User: What is the target, and where does the binder sit?

Expert: It is a PRC-barrel domain-containing protein, or possibly one domain of it. The site combines strands, loops and a short helix.

User: The target is MADNILDYSEMTGKDVFTRKGSYCGKLSNIELDLGKFTVRAVVVKAREGSYLAEKVGGEKSVVIPYHMVESTDDIVVIKDFKTQNVEEE

The starting binder, an 88-residue minibinder, is GLPGIKLAGPNGVPFYPGLKDSEKRRKEIYEKTKDLNKEFLERLEKAKSKDEKRKIIDDYFKDVIKKTGIKPSDLKSFKELMIKLVLQ

Modelled complex:
Amino acid sequence: MADNILDYSEMTGKDVFTRKGSYCGKLSNIELDLGKFTVRAVVVKAREGSYLAEKVGGEKSVVIPYHMVESTDDIVVIKDFKTQNVEEE
Amino acid sequence: GLPGIKLAGPNGVPFYPGLKDSEKRRKEIYEKTKDLNKEFLERLEKAKSKDEKRKIIDDYFKDVIKKTGIKPSDLKSFKELMIKLVLQ
């Protein structure tokens, strides 16, 4: 692969969990900010029946602000949140 | 459009490694780049090949550096991530 060397470019498809270990879904996209020159958010497709799907009312894509992302190793870990902290797609 | 790329809003502030923030500097960068960013996204949407998109990205970052004085090393990781995401 002639791919980018940055870890963020290899995040698509990784499983997403909360800090407490609740499953959310898979990371489907990354949003960049022009003008800020940084990652704005990650997009997670909430799996039906998961913690995240219950919070947003279904199997939907959810925009998670980058400041809620805690780790990006083999899995993606996000902070625990209340529903008002996330945006639906 | 390009689903993974968003324009910063008027309240957005630039963030990149090594930036020691003054609010004045952050606003200056936003004002100097807002039109360039809009034009860049429009050109990327019209581009038909990976080679054309790569040249548009390279030219964009040269223009950003020229207009803002941001060090190339401070934008390197962001540029590389953008290239990966846009060109696969």

How do they meet?

Expert: The binder's first strand pairs with the backbone of target Leu32 and Leu34, while its helices cover those leucines and Phe37. All structures and binding effects here, however plausible, are computed rather than measured.

User: The first step changes binder leucine 85 to glutamate. The leucine rests against target Ile30 and Leu32. What happens?

Expert: This is expected to hurt badly. No reliable binding arrangement emerges, probably because a charge sits poorly against greasy side chains.

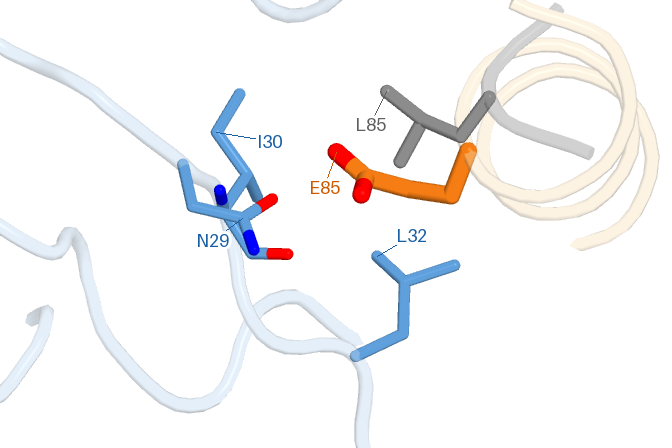
Leucine 85 to glutamate near target Ile30 and Leu32, with old side chain gray, new orange and target residues blue. Dashes in these pictures mark polar contacts in a single prediction; the description keeps to bonds found in a majority of the models.

User: And lysine 6 to tryptophan? The lysine touches target Glu31, and its backbone bonds to Leu32 and Leu34.

Expert: Expect it to hurt. The binder's placement becomes uncertain; a positive side chain may suit that acidic neighbor better.

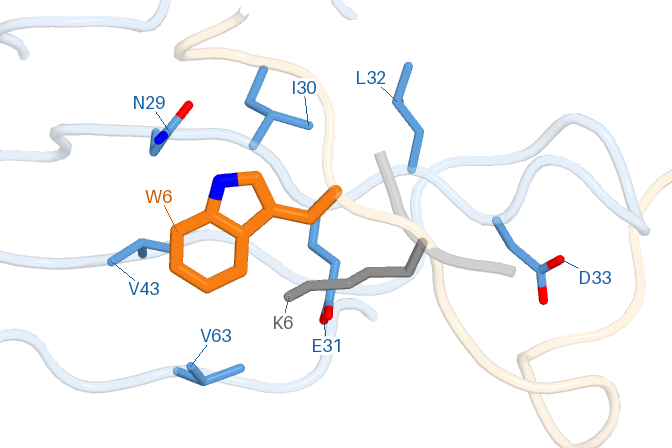
Lysine 6 to tryptophan near target Glu31 and Asp33.

User: Next come glycine 4 to alanine, leucine 7 to methionine and phenylalanine 78 to isoleucine. Gly4 bonds to target Leu32's backbone, Leu7 touches Leu34, and Phe78 spans both leucines, Phe37 and Thr38.

Expert: Together they are expected to hurt greatly, leaving no dependable model. Losing the broad ring is one possible cause.

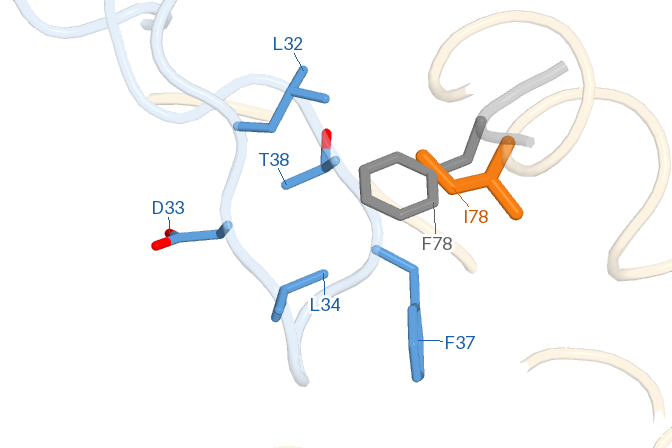
Phenylalanine 78 to isoleucine near target Leu32, Leu34 and Phe37.

User: What about glycine 4 to asparagine, valine 13 to proline and glutamate 80 to lysine? Besides Gly4's backbone bond, Val13 grazes target Lys36, and Glu80 has no lasting partner.

Expert: These are expected to help, and become the running best. Asn4 adds hydrogen bonds to target Ile30's backbone and Glu89, and touches Glu31. Pro13 still grazes Lys36, Lys80 meets Leu6, and binder Tyr16 reaches Phe37. The wider contact may explain the gain, but no single change gets credit.

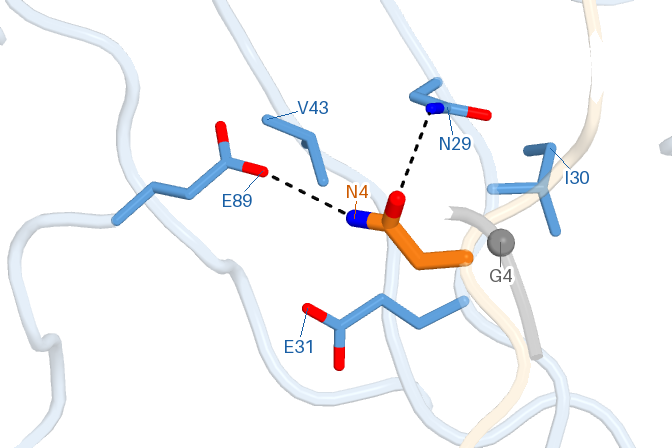
Glycine 4 to asparagine near target Ile30, Glu31 and Glu89.

User: From there, take alanine 8 to lysine, leucine 41 to valine and leucine 75 to isoleucine. Ala8 bonds to target Leu34's backbone beside Gly35 and Lys36; the leucines touch Leu34 and Phe37, respectively.

Expert: The set is expected to hurt severely. No trustworthy arrangement remains, perhaps through crowding near Lys36 or poorer helix packing.

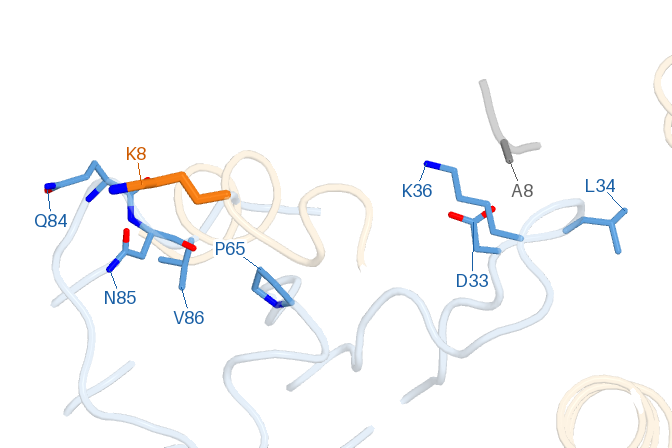
Alanine 8 to lysine near target Leu34 and Lys36.

User: How about leucine 81 to proline? The leucine contacts target Ile5, Tyr8, Ser9 and Leu32.

Expert: It should hurt a great deal. The complex becomes uncertain, plausibly because proline disrupts the binder's third helix.

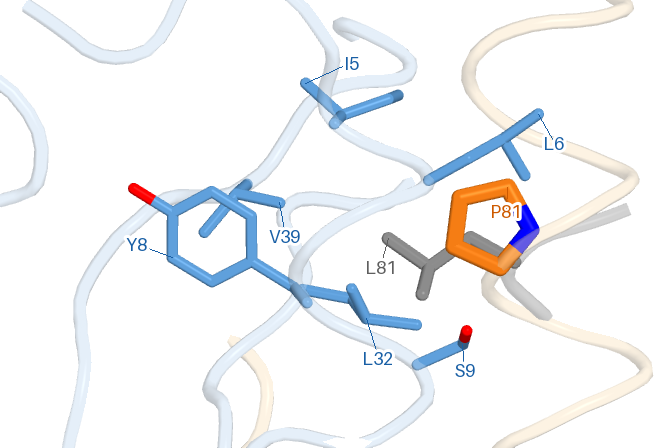
Leucine 81 to proline near target Ile5, Tyr8 and Leu32.

User: Consider phenylalanine 15 to glutamate, tyrosine 60 to glutamine and leucine 81 to tyrosine. Phe15 lies against target Lys36, Tyr60 against Leu34, and Leu81 as before.

Expert: They are expected to hurt. Glu15 only brushes target Lys36 and Thr38, Gln60 loses contact, and Tyr81 touches Tyr8, Ile30 and Leu32. Binder Asn4 also loses Glu31 and Glu89. Reduced aromatic cover may contribute.

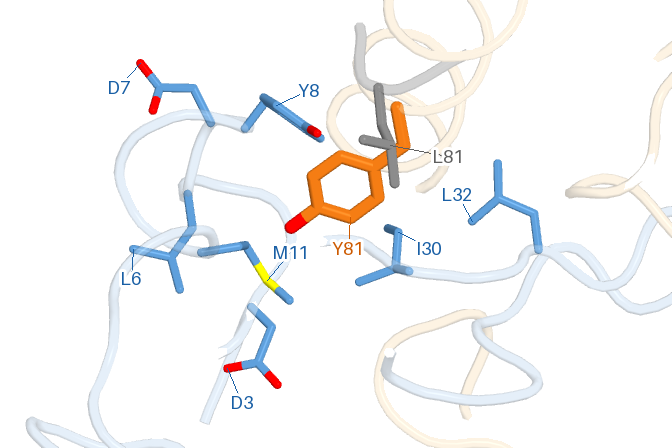
Leucine 81 to tyrosine near target Tyr8, Ile30 and Leu32.

User: Now leucine 7 to tyrosine, phenylalanine 40 to methionine and phenylalanine 78 to methionine? The first two touch target Leu34; Phe78 meets Ile5, Leu32, Phe37 and Thr38.

Expert: Expect these to hurt heavily, with no convincing fit. Flexible methionines may replace flat rings poorly, though the changes cannot be separated.

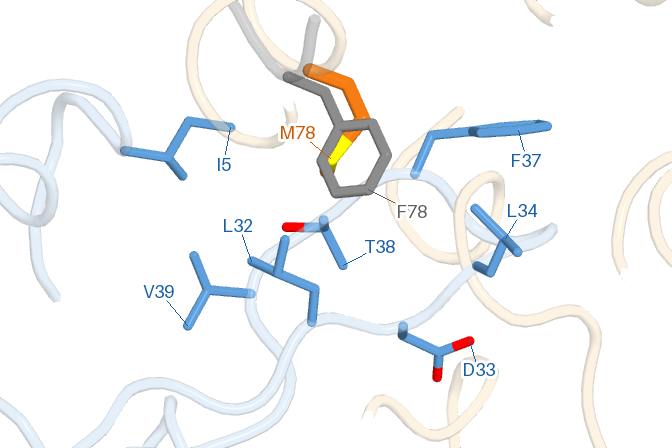
Phenylalanine 78 to methionine near target Leu32, Phe37 and Thr38.

User: Another step combines asparagine 4 to arginine, phenylalanine 15 to tyrosine and leucine 85 to methionine. Asn4 contacts target Ile30, Glu31, Leu32 and Glu89; Phe15 touches Lys36; Leu85 touches Ile30 and Leu32.

Expert: This combination is expected to help and is the new running best. Arg4 forms salt bridges with target Glu31 and Glu89, Tyr15 keeps Lys36, and Met85 covers Tyr8 and Leu32. Binder Lys84 also pairs with Asp7. Charge matching plausibly contributes, though no change is isolated.

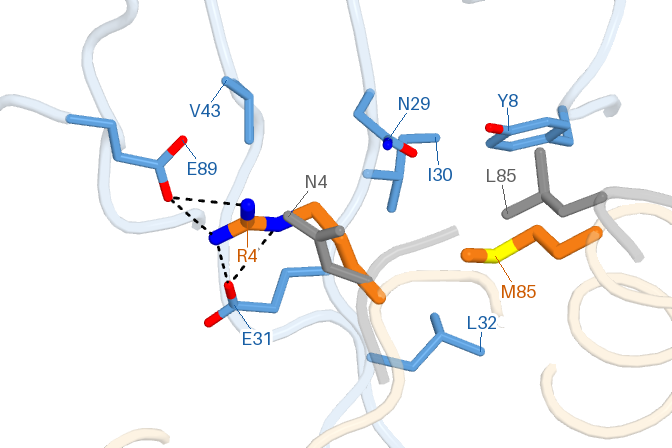
Asparagine 4 to arginine and leucine 85 to methionine near target Glu31, Glu89, Tyr8 and Leu32.

User: Then arginine 4 to lysine, leucine 7 to phenylalanine and leucine 41 to phenylalanine? Arg4 holds those bridges, Leu7 skims target Leu34, and Leu41 presses against it.

Expert: The trio is expected to hurt sharply. The binder cannot be placed reliably; lysine may bridge less well, or the rings may crowd Leu34.

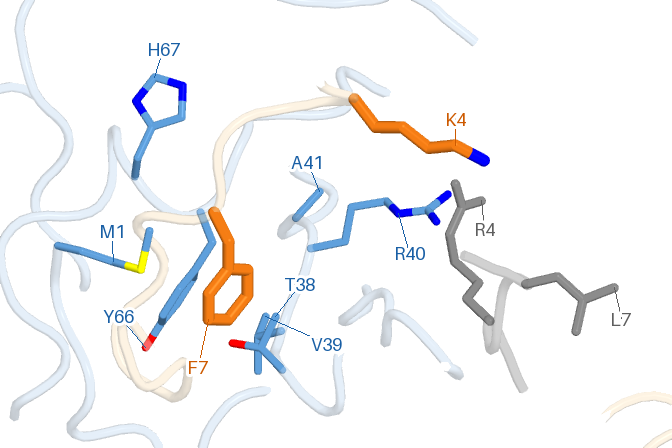
Arginine 4 to lysine and leucine 7 to phenylalanine, with target Thr38, Val39 and Arg40.

User: What of tyrosine 15 to lysine? The ring lies against target Lys36.

Expert: That is expected to hurt greatly. The binder sits differently, with Lys15 bonding to target Glu70's backbone. A ring probably suits Lys36 better than another positive charge does.

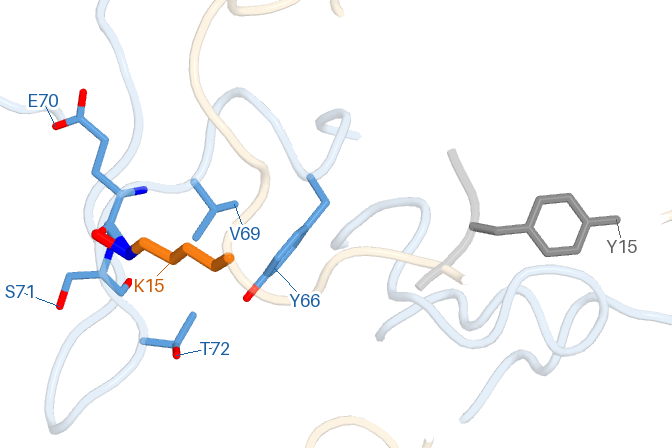
Tyrosine 15 to lysine near target Glu70.

User: Take isoleucine 5 to leucine, leucine 7 to tyrosine and isoleucine 29 to asparagine. Binder Ile5 touches target Leu32 and Leu34, Leu7 skims Leu34, and Ile29 grazes Gly35 and Phe37.

Expert: These should hurt. The binder shifts: its Leu5 keeps only target Leu32, Tyr7 meets Leu34 and Gly35, and its Asn29 loses contact. Backbone bonds from binder Ala8 and Tyr16 disappear, which may explain the cost.

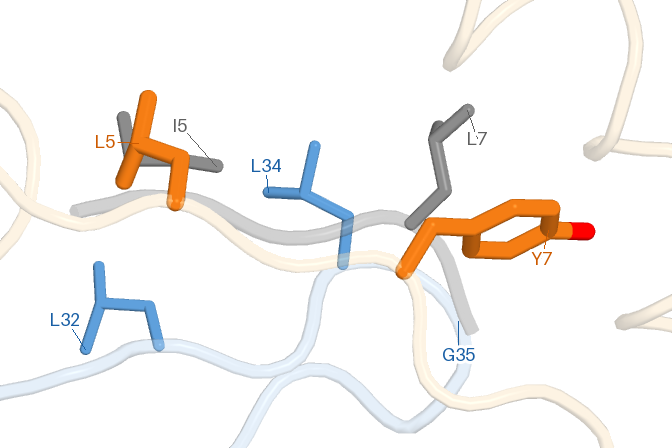
Isoleucine 5 to leucine and leucine 7 to tyrosine near target Leu32, Leu34 and Gly35.

User: And arginine 4 to phenylalanine, glycine 12 to serine and glutamine 88 to tyrosine? Arg4 bridges target Glu31 and Glu89, Gly12 brushes Lys36, and Gln88 has no steady partner.

Expert: They are expected to hurt badly. Phe4 keeps only the backbone bond to target Leu32, while Ser12 and Tyr88 add nothing. Binder Asn11 and Tyr16 lose their bonds to Lys36. Those losses and the missing salt bridges are likely contributors.

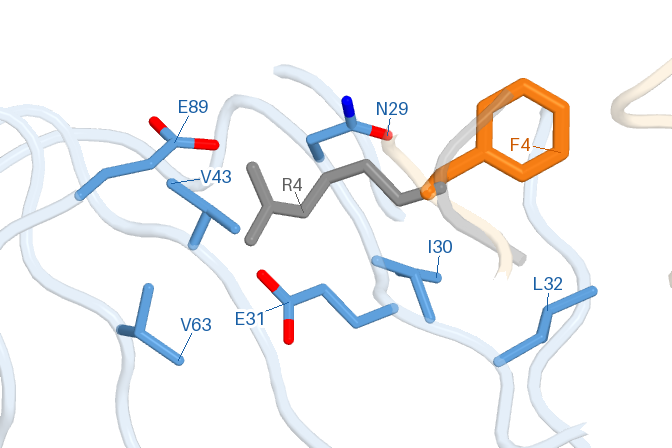
Arginine 4 to phenylalanine near target Glu31 and Glu89.

User: How does lysine 84 to glutamine fare? The lysine forms a salt bridge with target Asp7.

Expert: It is expected to help, and joins the running best. Gln84 hydrogen-bonds to target Asp7 and Tyr8's backbone, touching both residues, while binder Lys80 bonds to Leu6's backbone. This network apparently outweighs the lost bridge.

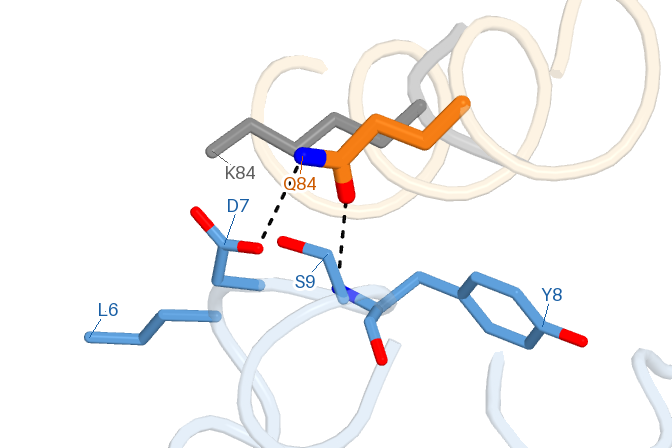
Lysine 84 to glutamine near target Asp7 and Tyr8.

User: Next are glycine 9 to alanine, tyrosine 60 to tryptophan and lysine 80 to leucine. Gly9's backbone bonds to target Lys36, Tyr60 covers Leu34 and Phe37, and Lys80 engages Leu6 and Asp7.

Expert: Expect them to hurt. Trp60 keeps both partners, but Ala9 merely grazes target Lys36, Leu80 loses contact, and binder Pro13 loses packing. The vanished polar bonds may be responsible.

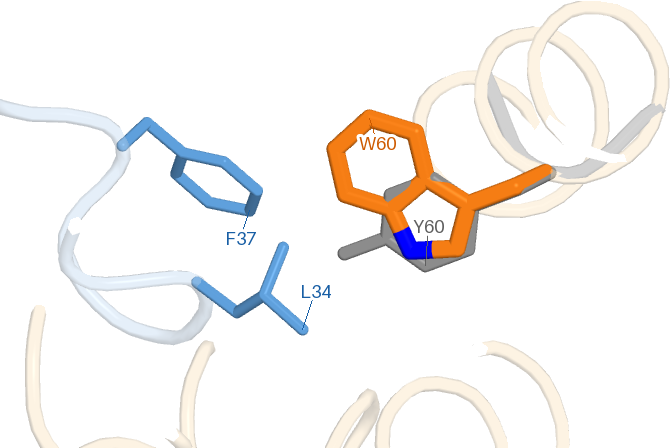
Tyrosine 60 to tryptophan near target Leu34 and Phe37.

User: What about proline 13 to glutamine? The proline now nestles against target Asp33, Lys36, Thr38 and Arg40.

Expert: This is expected to hurt severely. Gln13 finds no steady partner, the binder shifts, and its Gly9, Tyr16 and Lys80 lose contacts. Proline's compact, rigid ring probably holds this loop in place.

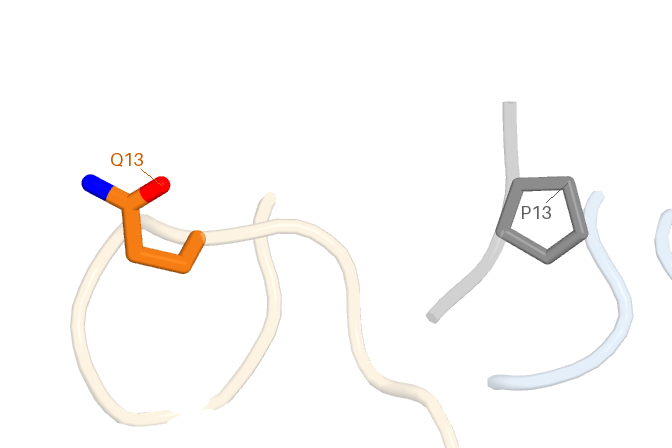
Close-up of binder proline 13 to glutamine.

User: And methionine 85 to tyrosine? The methionine touches target Tyr8 and Leu32.

Expert: It should hurt. Tyr85 keeps Tyr8 but loses Leu32, and binder Leu7 and Gly9 lose hydrogen bonds. The ring may fit less well than leucine or methionine.

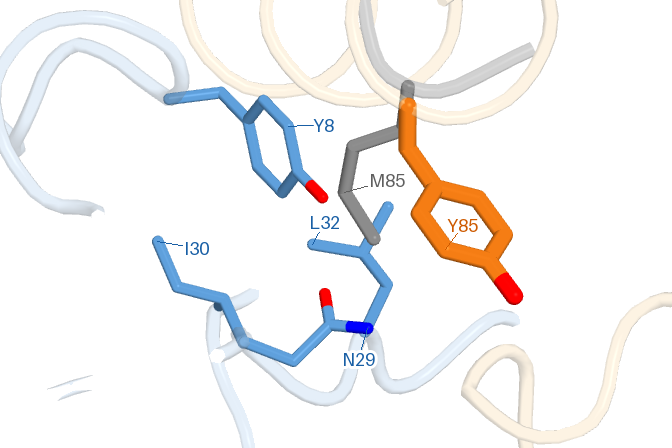
Methionine 85 to tyrosine near target Tyr8 and Leu32.

User: Consider glycine 12 to tyrosine, phenylalanine 78 to glutamine and glutamine 84 to arginine. Gly12 brushes target Lys36, Phe78 covers Leu32 through Leu34, Phe37 and Thr38, and Gln84 bonds to Asp7 and Tyr8.

Expert: Together they are expected to hurt greatly, leaving no credible arrangement. A polar group in the greasy center is one suspect among the three.

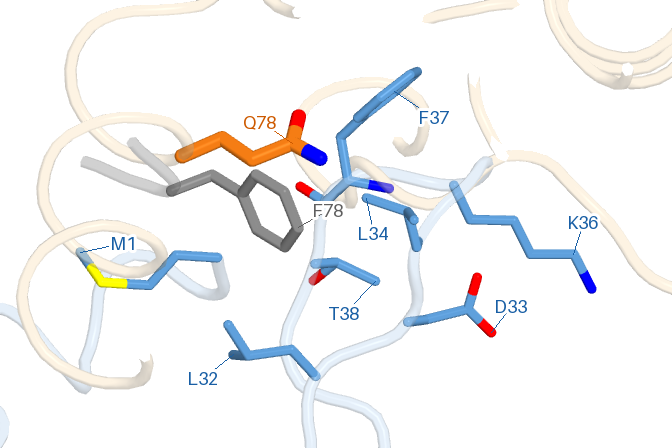
Phenylalanine 78 to glutamine near target Leu32, Leu34 and Phe37.

User: Which design is best overall?

Expert: The one carrying Arg4, Pro13, Tyr15, Lys80, Gln84 and Met85, predicted to bind far better than the start: GLPRIKLAGPNGPPYYPGLKDSEKRRKEIYEKTKDLNKEFLERLEKAKSKDEKRKIIDDYFKDVIKKTGIKPSDLKSFKKLMIQMVLQ

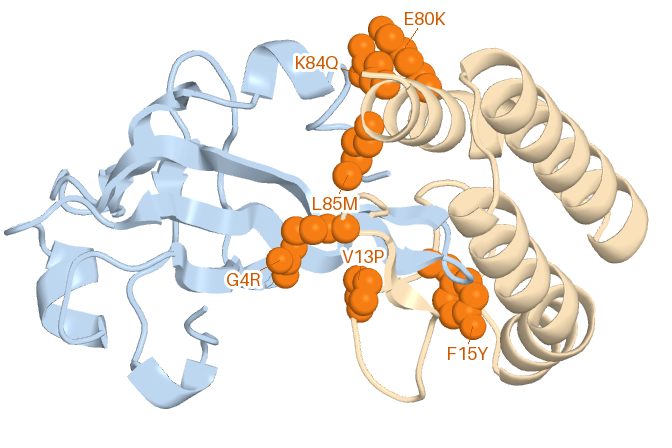
The final complex, target pale blue and binder pale orange, with side chains that differ from the start as orange spheres.

User: What does this target want from a binder?

Expert: The predictions favor backbone pairing with target Leu32 and Leu34, plus hydrophobic cover over those residues and Phe37 from binder Phe40, Leu41, Tyr60, Leu75, Phe78 and Leu81. Every step replacing Phe78 fares far worse, though always alongside other changes.

Around that core, they favor binder Arg4 and Lys6 near target Glu31, Pro13 and a ring at 15 beside Lys36, and Lys80 and Gln84 beside Asp7. Position 85 suits leucine or methionine. They disfavor glutamate or tyrosine there, tryptophan at 6, glutamine at 13, lysine at 15 and proline at 81.